A methionine on a β-strand of the target, a bacterial PilZ domain-containing protein, lay at the centre of the binding site, flanked by lysines and adjoining a stretch rich in acidic side chains. All structures and outcomes described here were computed, so the effects on binding, however plausible, remain predictions.

The target sequence was MNMDERRDFVRLKKRIKVMYKVIVDRFASTAVPPNITYTDTLSGNGMTFMSAKKIDEGVKLDITFEIEDGKKQGIDTAGVVLGSKQLDGGEHEIRVKFTDIDEPQKDRLARYVMREQVKTKKK

The 69-residue minibinder began as MSEKEKVKKVEEEIKRLIDEDAEDKIRNVDELIEKYGISEEGAENLRLLYNFYKGRKKRGVKEIVEEYQ

Co-folded model of the target and the binder:
């Protein structure tokens, strides 16, 4: 399948470990550790990942993940849930848009996604 | 000492390093991982945890523990 996608709309199907935590303003006094999950897709402006529980549209998240682009610094951003879809196995696929990714990290991510997409199509 | 106990000790050190707002040139997560002999999977999770808290601090997102909650 050939897709003519712009930099921010190229979606890489790849399993990448992600750490996230729901941002809660009013009642956020728990010492709950961040959640660990894996992406289904990743792009320059968002991701989908798997969750055992539904996460409602509009929920805000802190998100961190690492990409294999030769740099040790992780990518961190805030995000907002755009929606969720329950899958046959009972897990939920959560769609997230990044809302606070700085431009250097966004450039790193977009370039990584483009390069990895090319590798996947070559093999 | 079990892998879980080693990981917990390193997690506590990571949180302390972040809370102190210190740029520790001689301390980093990789040195702690080596010191405690953490497994490859544990090391991956601990590096991610460090990046998570460092990124929250960089963005100015405070720990979710408010004085009145």
């Amino acid at each position: 399948m050939n897709m003519d996608e712009r930099r921010d709309f190229v979606r890489l199907k790849k399993r990448i470990k992600v750490m996230y935590k729901v941002i809660v303003d009013r009642f956020a006094s728990t010492a709950v550790p961040p959640n660990i999950t894996y992406t289904d897709t990743l792009s320059g402006n968002g991701m989908t990942f798997m969750s055992a529980k539904k996460i409602d549209e509009g929920v805000k998240l802190d998100i961190t993940f690492e990409i294999e682009d030769g740099k040790k610094q992780g990518i961190d951003t805030a995000g907002v849930v755009l929606g969720s879809k329950q899958l046959d196995g009972g897990e939920h696929e959560i769609r997230v848009k990044f809302t606070d990714i700085d431009e250097p990290q966004k450039d790193r991510l977009a370039r990584y996604v483009m390069r990895e997409q090319v590798k996947t199509k070559k093999k | 000492m079990s892998e879980k106990e080693k990981v917990k000790k390193v997690e506590e050190e990571i949180k302390r390093l972040i809370d102190e707002d210190a740029e520790d040139k001689i301390r980093n997560v990789d040195e702690l991982i080596e010191k405690y002999g953490i497994s490859e999977e544990g090391a991956e999770n601990l590096r991610l945890l460090y990046n998570f808290y460092k990124g929250r601090k960089k963005r100015g997102v405070k720990e979710i523990v408010e004085e009145y909650q």

The binder met the target through its third helix, with Leu48, Leu49 and Phe52 gathered around the target's Met19. Each step modified the parent sequence, the best design found up to that point.

In the first step, introducing the Asn51 to Tyr substitution into the binder raised its predicted affinity. The asparagine had only grazed the target's Thr64, Glu66 and Gly74, whereas the tyrosine packed against them. Glycine leaves room for a broad ring, which probably explained the gain, although the binder's Arg47 also acquired a salt bridge to the target's Glu66. Tyr51 was carried forward.

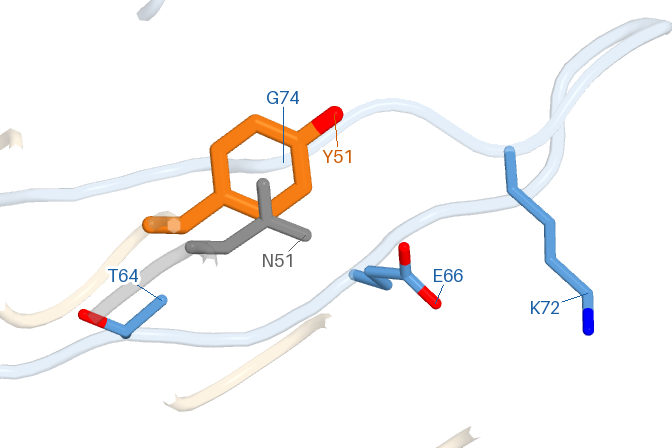
Asn51 to Tyr beside the target's Thr64, Glu66 and Gly74, with the old side chain in gray, the new in orange and target residues in blue. The close-ups each come from a single predicted structure, whose polar contacts are dashed; the text goes by what most predictions agree on, which may be fewer bonds.

Carrying Arg56 to Ala, the binder was predicted to bind far more strongly than the parent sequence. The arginine, also on the third helix, had held its positive charge near the target's Lys21, while the alanine merely brushed the target's Asp62. Relief of repulsion was the likely benefit, and Ala56 was retained.

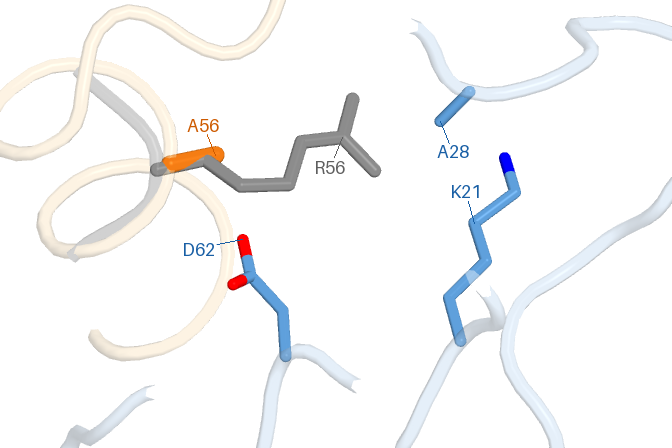
Arg56 to Ala near the target's Lys21 and Asp62.

In simulations of the complex, the variant combining Lys9 to Ala, Ala22 to Asp and Glu67 to Gln was predicted to bind more favorably than the parent sequence. These positions, in the first helix, a loop and the fourth helix, had no lasting contact with the target before or after. The contacts therefore offered no explanation, and no single substitution could be credited. All were kept.

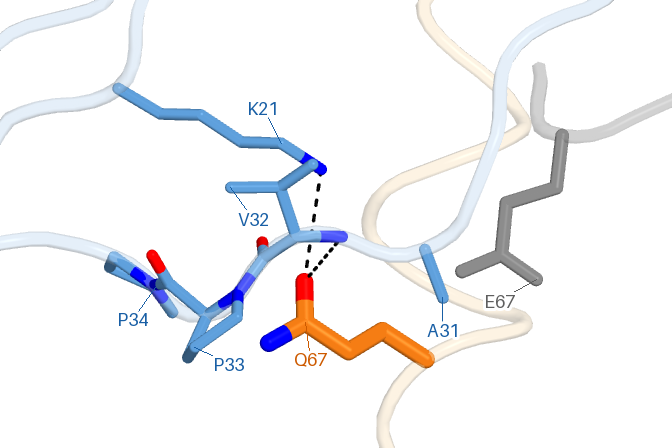
Glu67 to Gln near the target's Val32, Pro33 and Pro34, with the old binder laid onto the new pose.

Predicted binding after Tyr51 to His was far worse than that of the parent sequence. The smaller, more polar ring still rested on the target's Gly74 but lost Thr64, and the binder shifted on the site. Tyrosine's broader coverage apparently mattered, and it stayed.

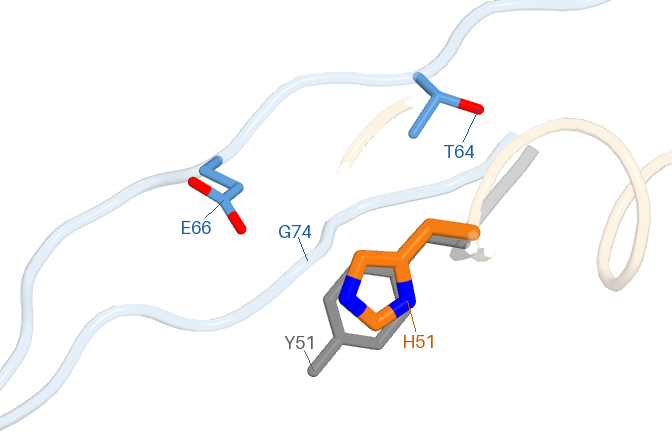
Tyr51 to His beside the target's Thr64, Glu66 and Gly74.

Introducing Lys58 to Leu, Arg59 to Leu and Gln67 to Ala together sharply lowered the predicted affinity, and the binder could no longer be placed reliably. Lys58 had formed salt bridges with the target's Asp76 and Asp102, and Arg59 with its Asp62 and Asp76, while Gln67 had lain outside the interface. Leucine cannot pair with carboxylates, a probable cause, though this step did not separate the substitutions.

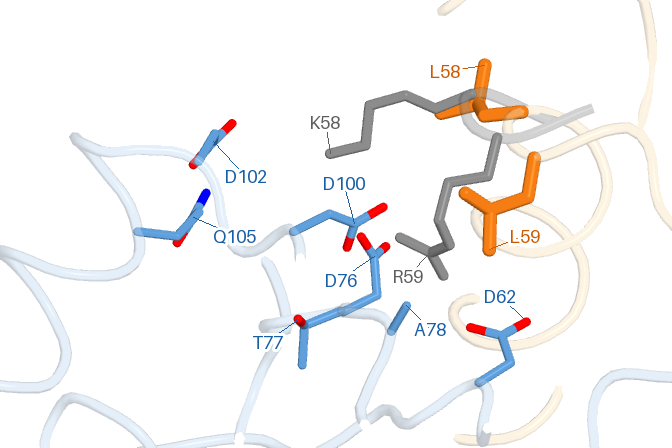
Arg59 to Leu and Lys58 to Leu near the target's Asp62, Asp76 and Asp102.

With Lys25 to Arg, the binder was expected to bind more weakly than the parent sequence. Neither side chain at this loop position engaged the target. The binder's Arg47 stopped packing on the target's Glu66, but the link to so conservative a substitution was unclear.

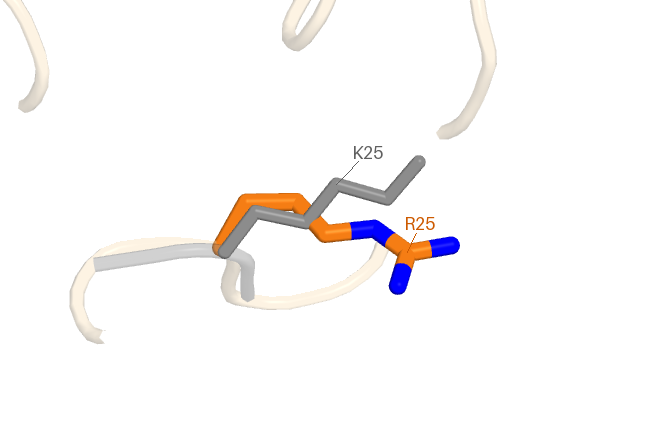
Lys25 to Arg, with no target residue close enough to be drawn.

In the modelled complex, the Lys8 to Arg variant bound about as favorably as the parent sequence. This first-helix position kept its charge and remained clear of the target, and the substitution was not adopted.

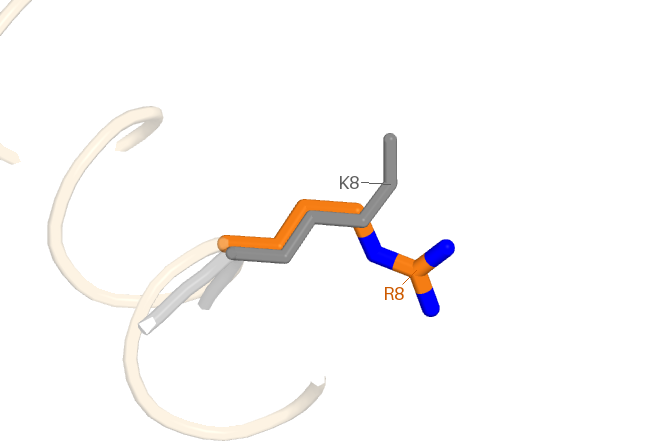
Lys8 to Arg, with no target residue near enough to appear.

Computed binding after Tyr51 to Arg was worse than that of the parent sequence. Where tyrosine had packed on the target's Thr64 and Gly74, arginine only skimmed these and the acidic Glu66 and Asp76. A complementary charge on a flexible chain seemed a poor replacement for a seated ring.

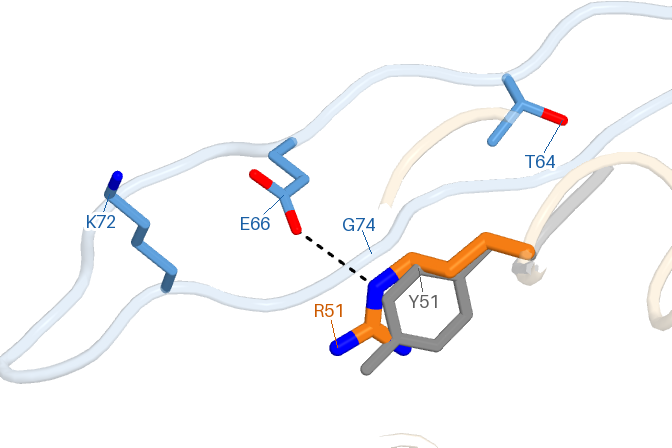
Tyr51 to Arg beside the target's Thr64, Glu66, Lys72 and Gly74.

Introducing Asn45 to Val into the third helix lowered the predicted affinity. The asparagine had hydrogen-bonded to the target's Lys17, which valine cannot do. New packing on the target's Ile36 apparently did not compensate.

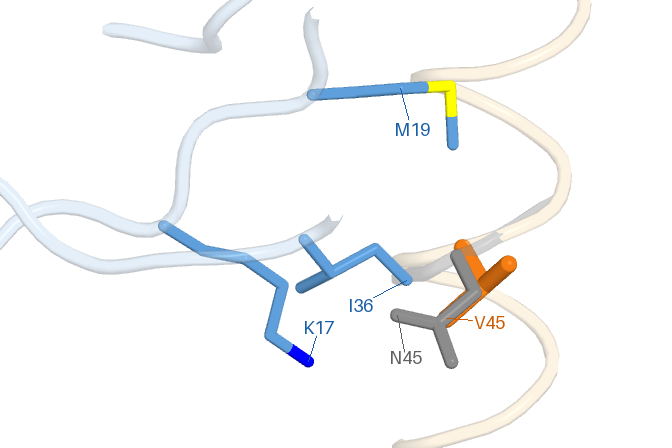
Asn45 to Val near the target's Lys17, Met19 and Ile36.

Carrying Arg47 to His, Tyr51 to Asp and Phe52 to Val, the binder was predicted to be far weaker than the parent sequence, with no dependable placement on the target. Arg47 had paired with the target's Glu66, Tyr51 had covered its Thr64 and Gly74, and Phe52 had spanned its Met19, Tyr20, Lys21, Pro34, Asp62 and Thr64. Removing so much aromatic surface while adding a carboxylate near Glu66 was plausibly costly, but the individual effects were unresolved.

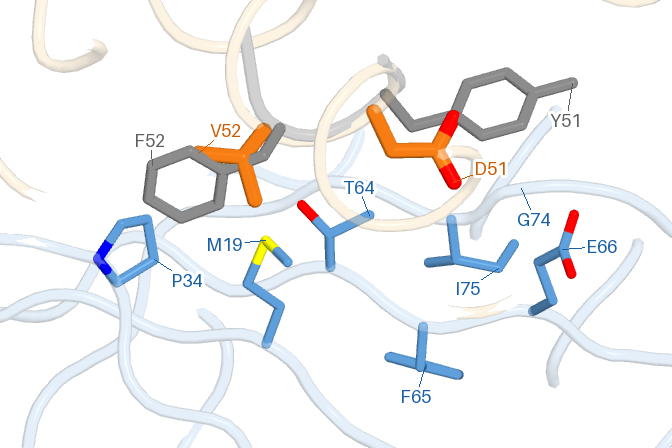
Phe52 to Val and Tyr51 to Asp near the target's Met19, Thr64 and Glu66, with the variant laid onto the earlier pose.

In simulations, the Arg59 to Lys variant was predicted to bind far less favorably than the parent sequence. Lysine kept the salt bridge to the target's Asp62 but lost that to Asp76, along with packing on Thr77, Ala78 and Asp100. Charge alone thus seemed insufficient, since arginine's broad guanidinium group can span neighboring carboxylates more readily than an amine.

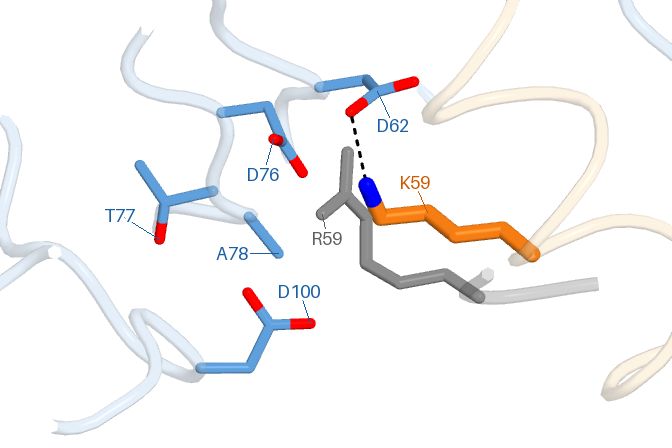
Arg59 to Lys among the target's Asp62, Asp76, Thr77, Ala78 and Asp100.

Predicted binding after Glu63 to Asp was on par with that of the parent sequence. The glutamate, on the fourth helix, had made no persistent contact, whereas the aspartate hydrogen-bonded to the target's Thr30 and the binder's Ile64 settled against the target's Ala28 and Ser29. These peripheral additions brought no evident benefit, and Glu63 remained.

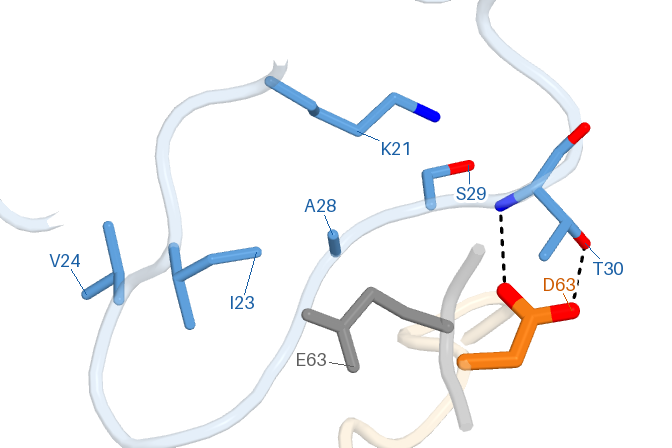
Glu63 to Asp near the target's Ala28, Ser29 and Thr30.

Introducing Asn45 to Phe greatly reduced the computed affinity. The ring packed on the target's Met19 and Ile36, but the hydrogen bond to its Lys17 disappeared. As with valine, nonpolar contact seemed unable to replace that polar interaction.

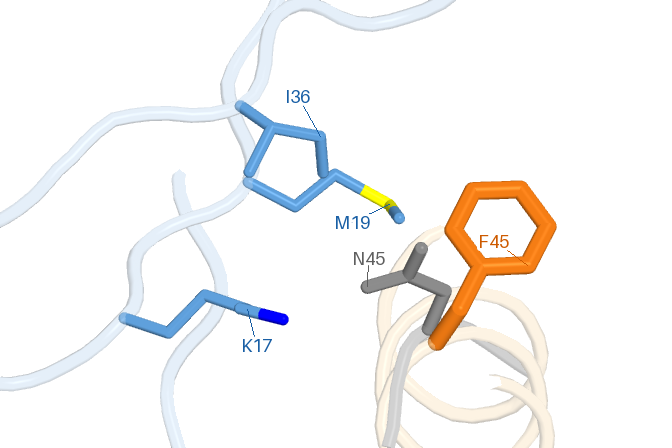
Asn45 to Phe near the target's Lys17, Met19 and Ile36.

With Asn45 to His, Arg47 to Leu and Gln67 to Glu, the binder was expected to be much weaker than the parent sequence. Histidine made only glancing contact in place of the hydrogen bond to the target's Lys17, leucine gave up the salt bridge to its Glu66, and position 67 stayed out of contact. The binder's Glu44 also lost its pairing with Lys17. These polar losses probably contributed, in unknown proportions.

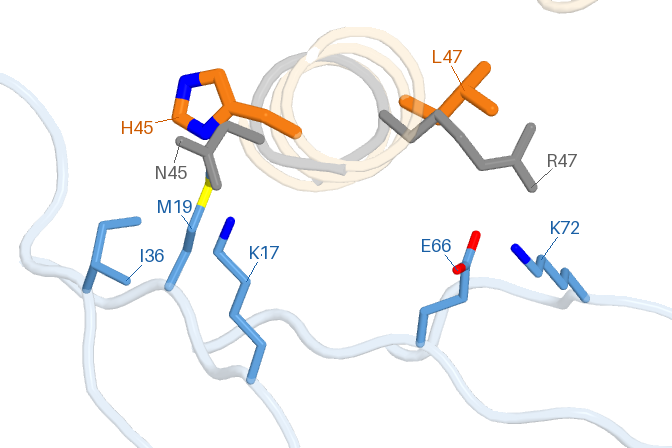
Asn45 to His and Arg47 to Leu near the target's Lys17, Ile36 and Glu66.

In the modelled complex, the Lys58 to Thr variant bound far less favorably than the parent sequence. Short and uncharged, threonine did not engage the target's Asp76 or Asp102, and the binder moved, suggesting that the lysine had anchored this end of the helix.

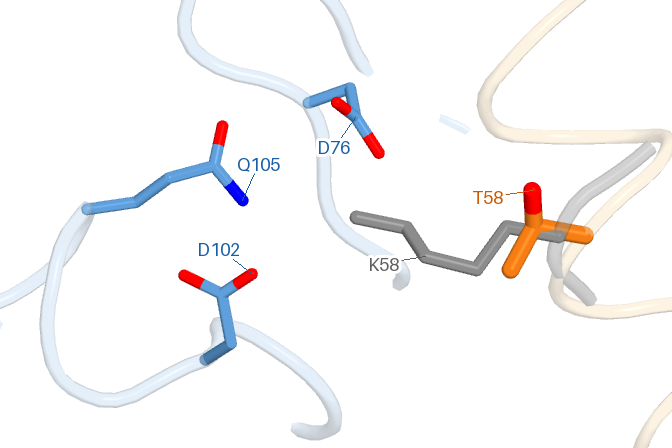
Lys58 to Thr near the target's Asp76, Asp102 and Gln105.

Computed binding after Glu63 to Thr was worse than that of the parent sequence. Neither residue held a contact with the target, so the interface gave no reason. Loss of negative charge may have mattered, given that aspartate had been tolerated.

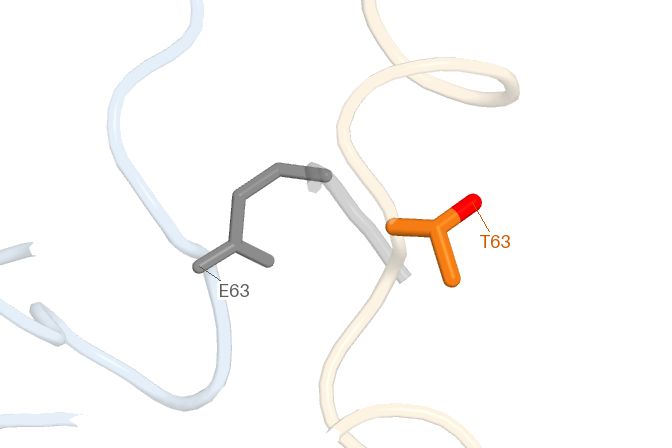
Glu63 to Thr, with the old binder laid onto the new pose and no target residue close enough to be drawn.

Introducing Glu41 to Thr, Glu44 to Asp and Asn45 to Arg lowered the predicted affinity. Position 41 grazed the target's Lys17 before and after. Asp44 kept the salt bridge to Lys17 and added one to the target's Lys72, but sat near its like-charged Glu66, while Arg45 gave up the hydrogen bond to Lys17. That loss echoed the other variants at position 45, although it was not isolated here.

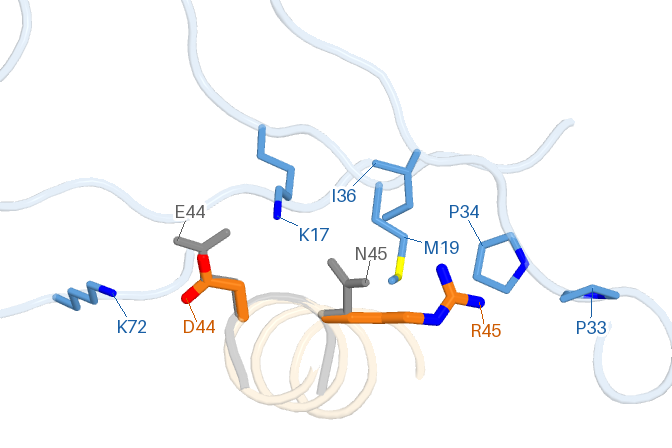
Asn45 to Arg and Glu44 to Asp near the target's Lys17, Ile36 and Lys72.

Carrying Lys58 to Leu alone, the binder was predicted to be far weaker than the parent sequence. Like threonine, leucine left the target's Asp76 and Asp102 without the lysine's salt bridges. This substitution was therefore damaging even without its earlier companions, probably through loss of charge.

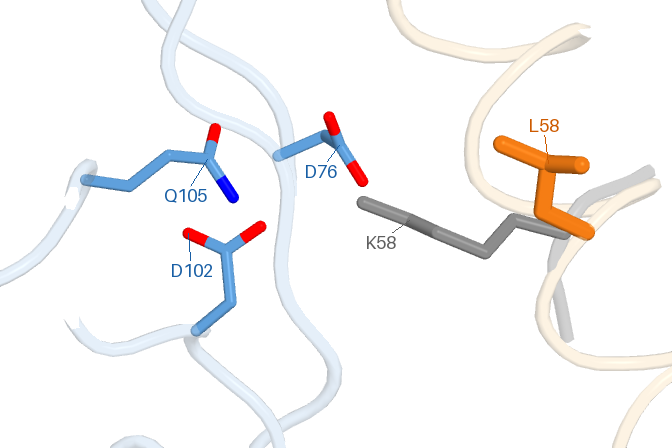
Lys58 to Leu near the target's Asp76, Asp102 and Gln105.

In simulations, the Leu48 to Met variant was predicted to bind much less favorably than the parent sequence. Methionine still packed on the target's Lys17 and Met19 but exchanged Thr64 and Phe65 for Glu66. The binder's Arg47 also parted from Glu66, and its Tyr51 from the target's Gly74. Branched leucine appeared to fit this spot in a way that supported its neighbors.

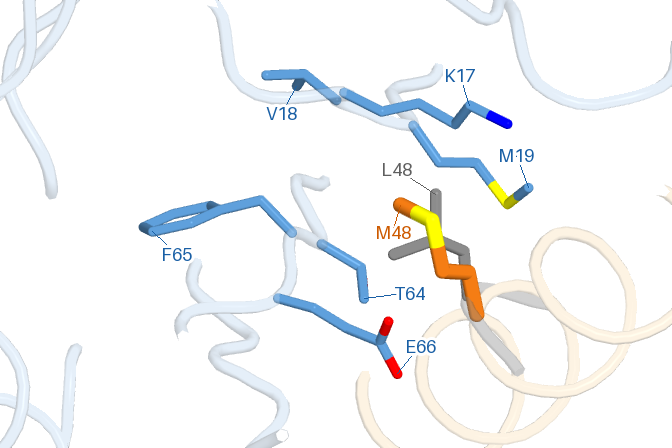
Leu48 to Met among the target's Lys17, Met19, Thr64, Phe65 and Glu66.

The best design was thus that of the third step, carrying Lys9 to Ala, Ala22 to Asp, Asn51 to Tyr, Arg56 to Ala and Glu67 to Gln. Its interface was modelled with confidence, and it was predicted to bind far better than the starting design.

Its sequence was MSEKEKVKAVEEEIKRLIDEDDEDKIRNVDELIEKYGISEEGAENLRLLYYFYKGAKKRGVKEIVEQYQ

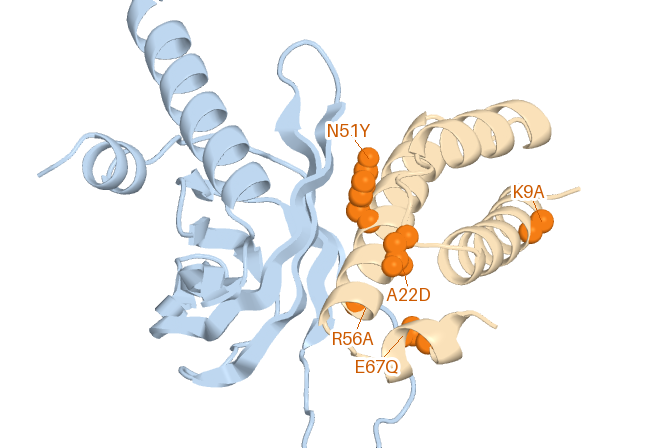
The final complex, with the target in pale blue, the binder in pale orange and side chains that differ from the start as orange spheres.

Overall, the predictions favored a helix with a nonpolar centre and polar anchors at either end. The centre comprised the binder's Leu48, Leu49 and Phe52 around the target's Met19, with Tyr51 covering the target's Thr64 and Gly74, although Leu49 was never varied and Phe52 only in combination. At one end, the binder's Asn45 and Glu44 met the target's Lys17, and its Arg47 paired with the target's Glu66. At the other, the target's Asp62, Asp76 and Asp102 called for lysine at binder position 58 and specifically arginine at 59. The predictions disfavored a positive charge at binder position 56 near the target's Lys21, where small alanine served better, as well as nonpolar replacements for Asn45, uncharged residues at 58, methionine at 48, and histidine or arginine in place of Tyr51.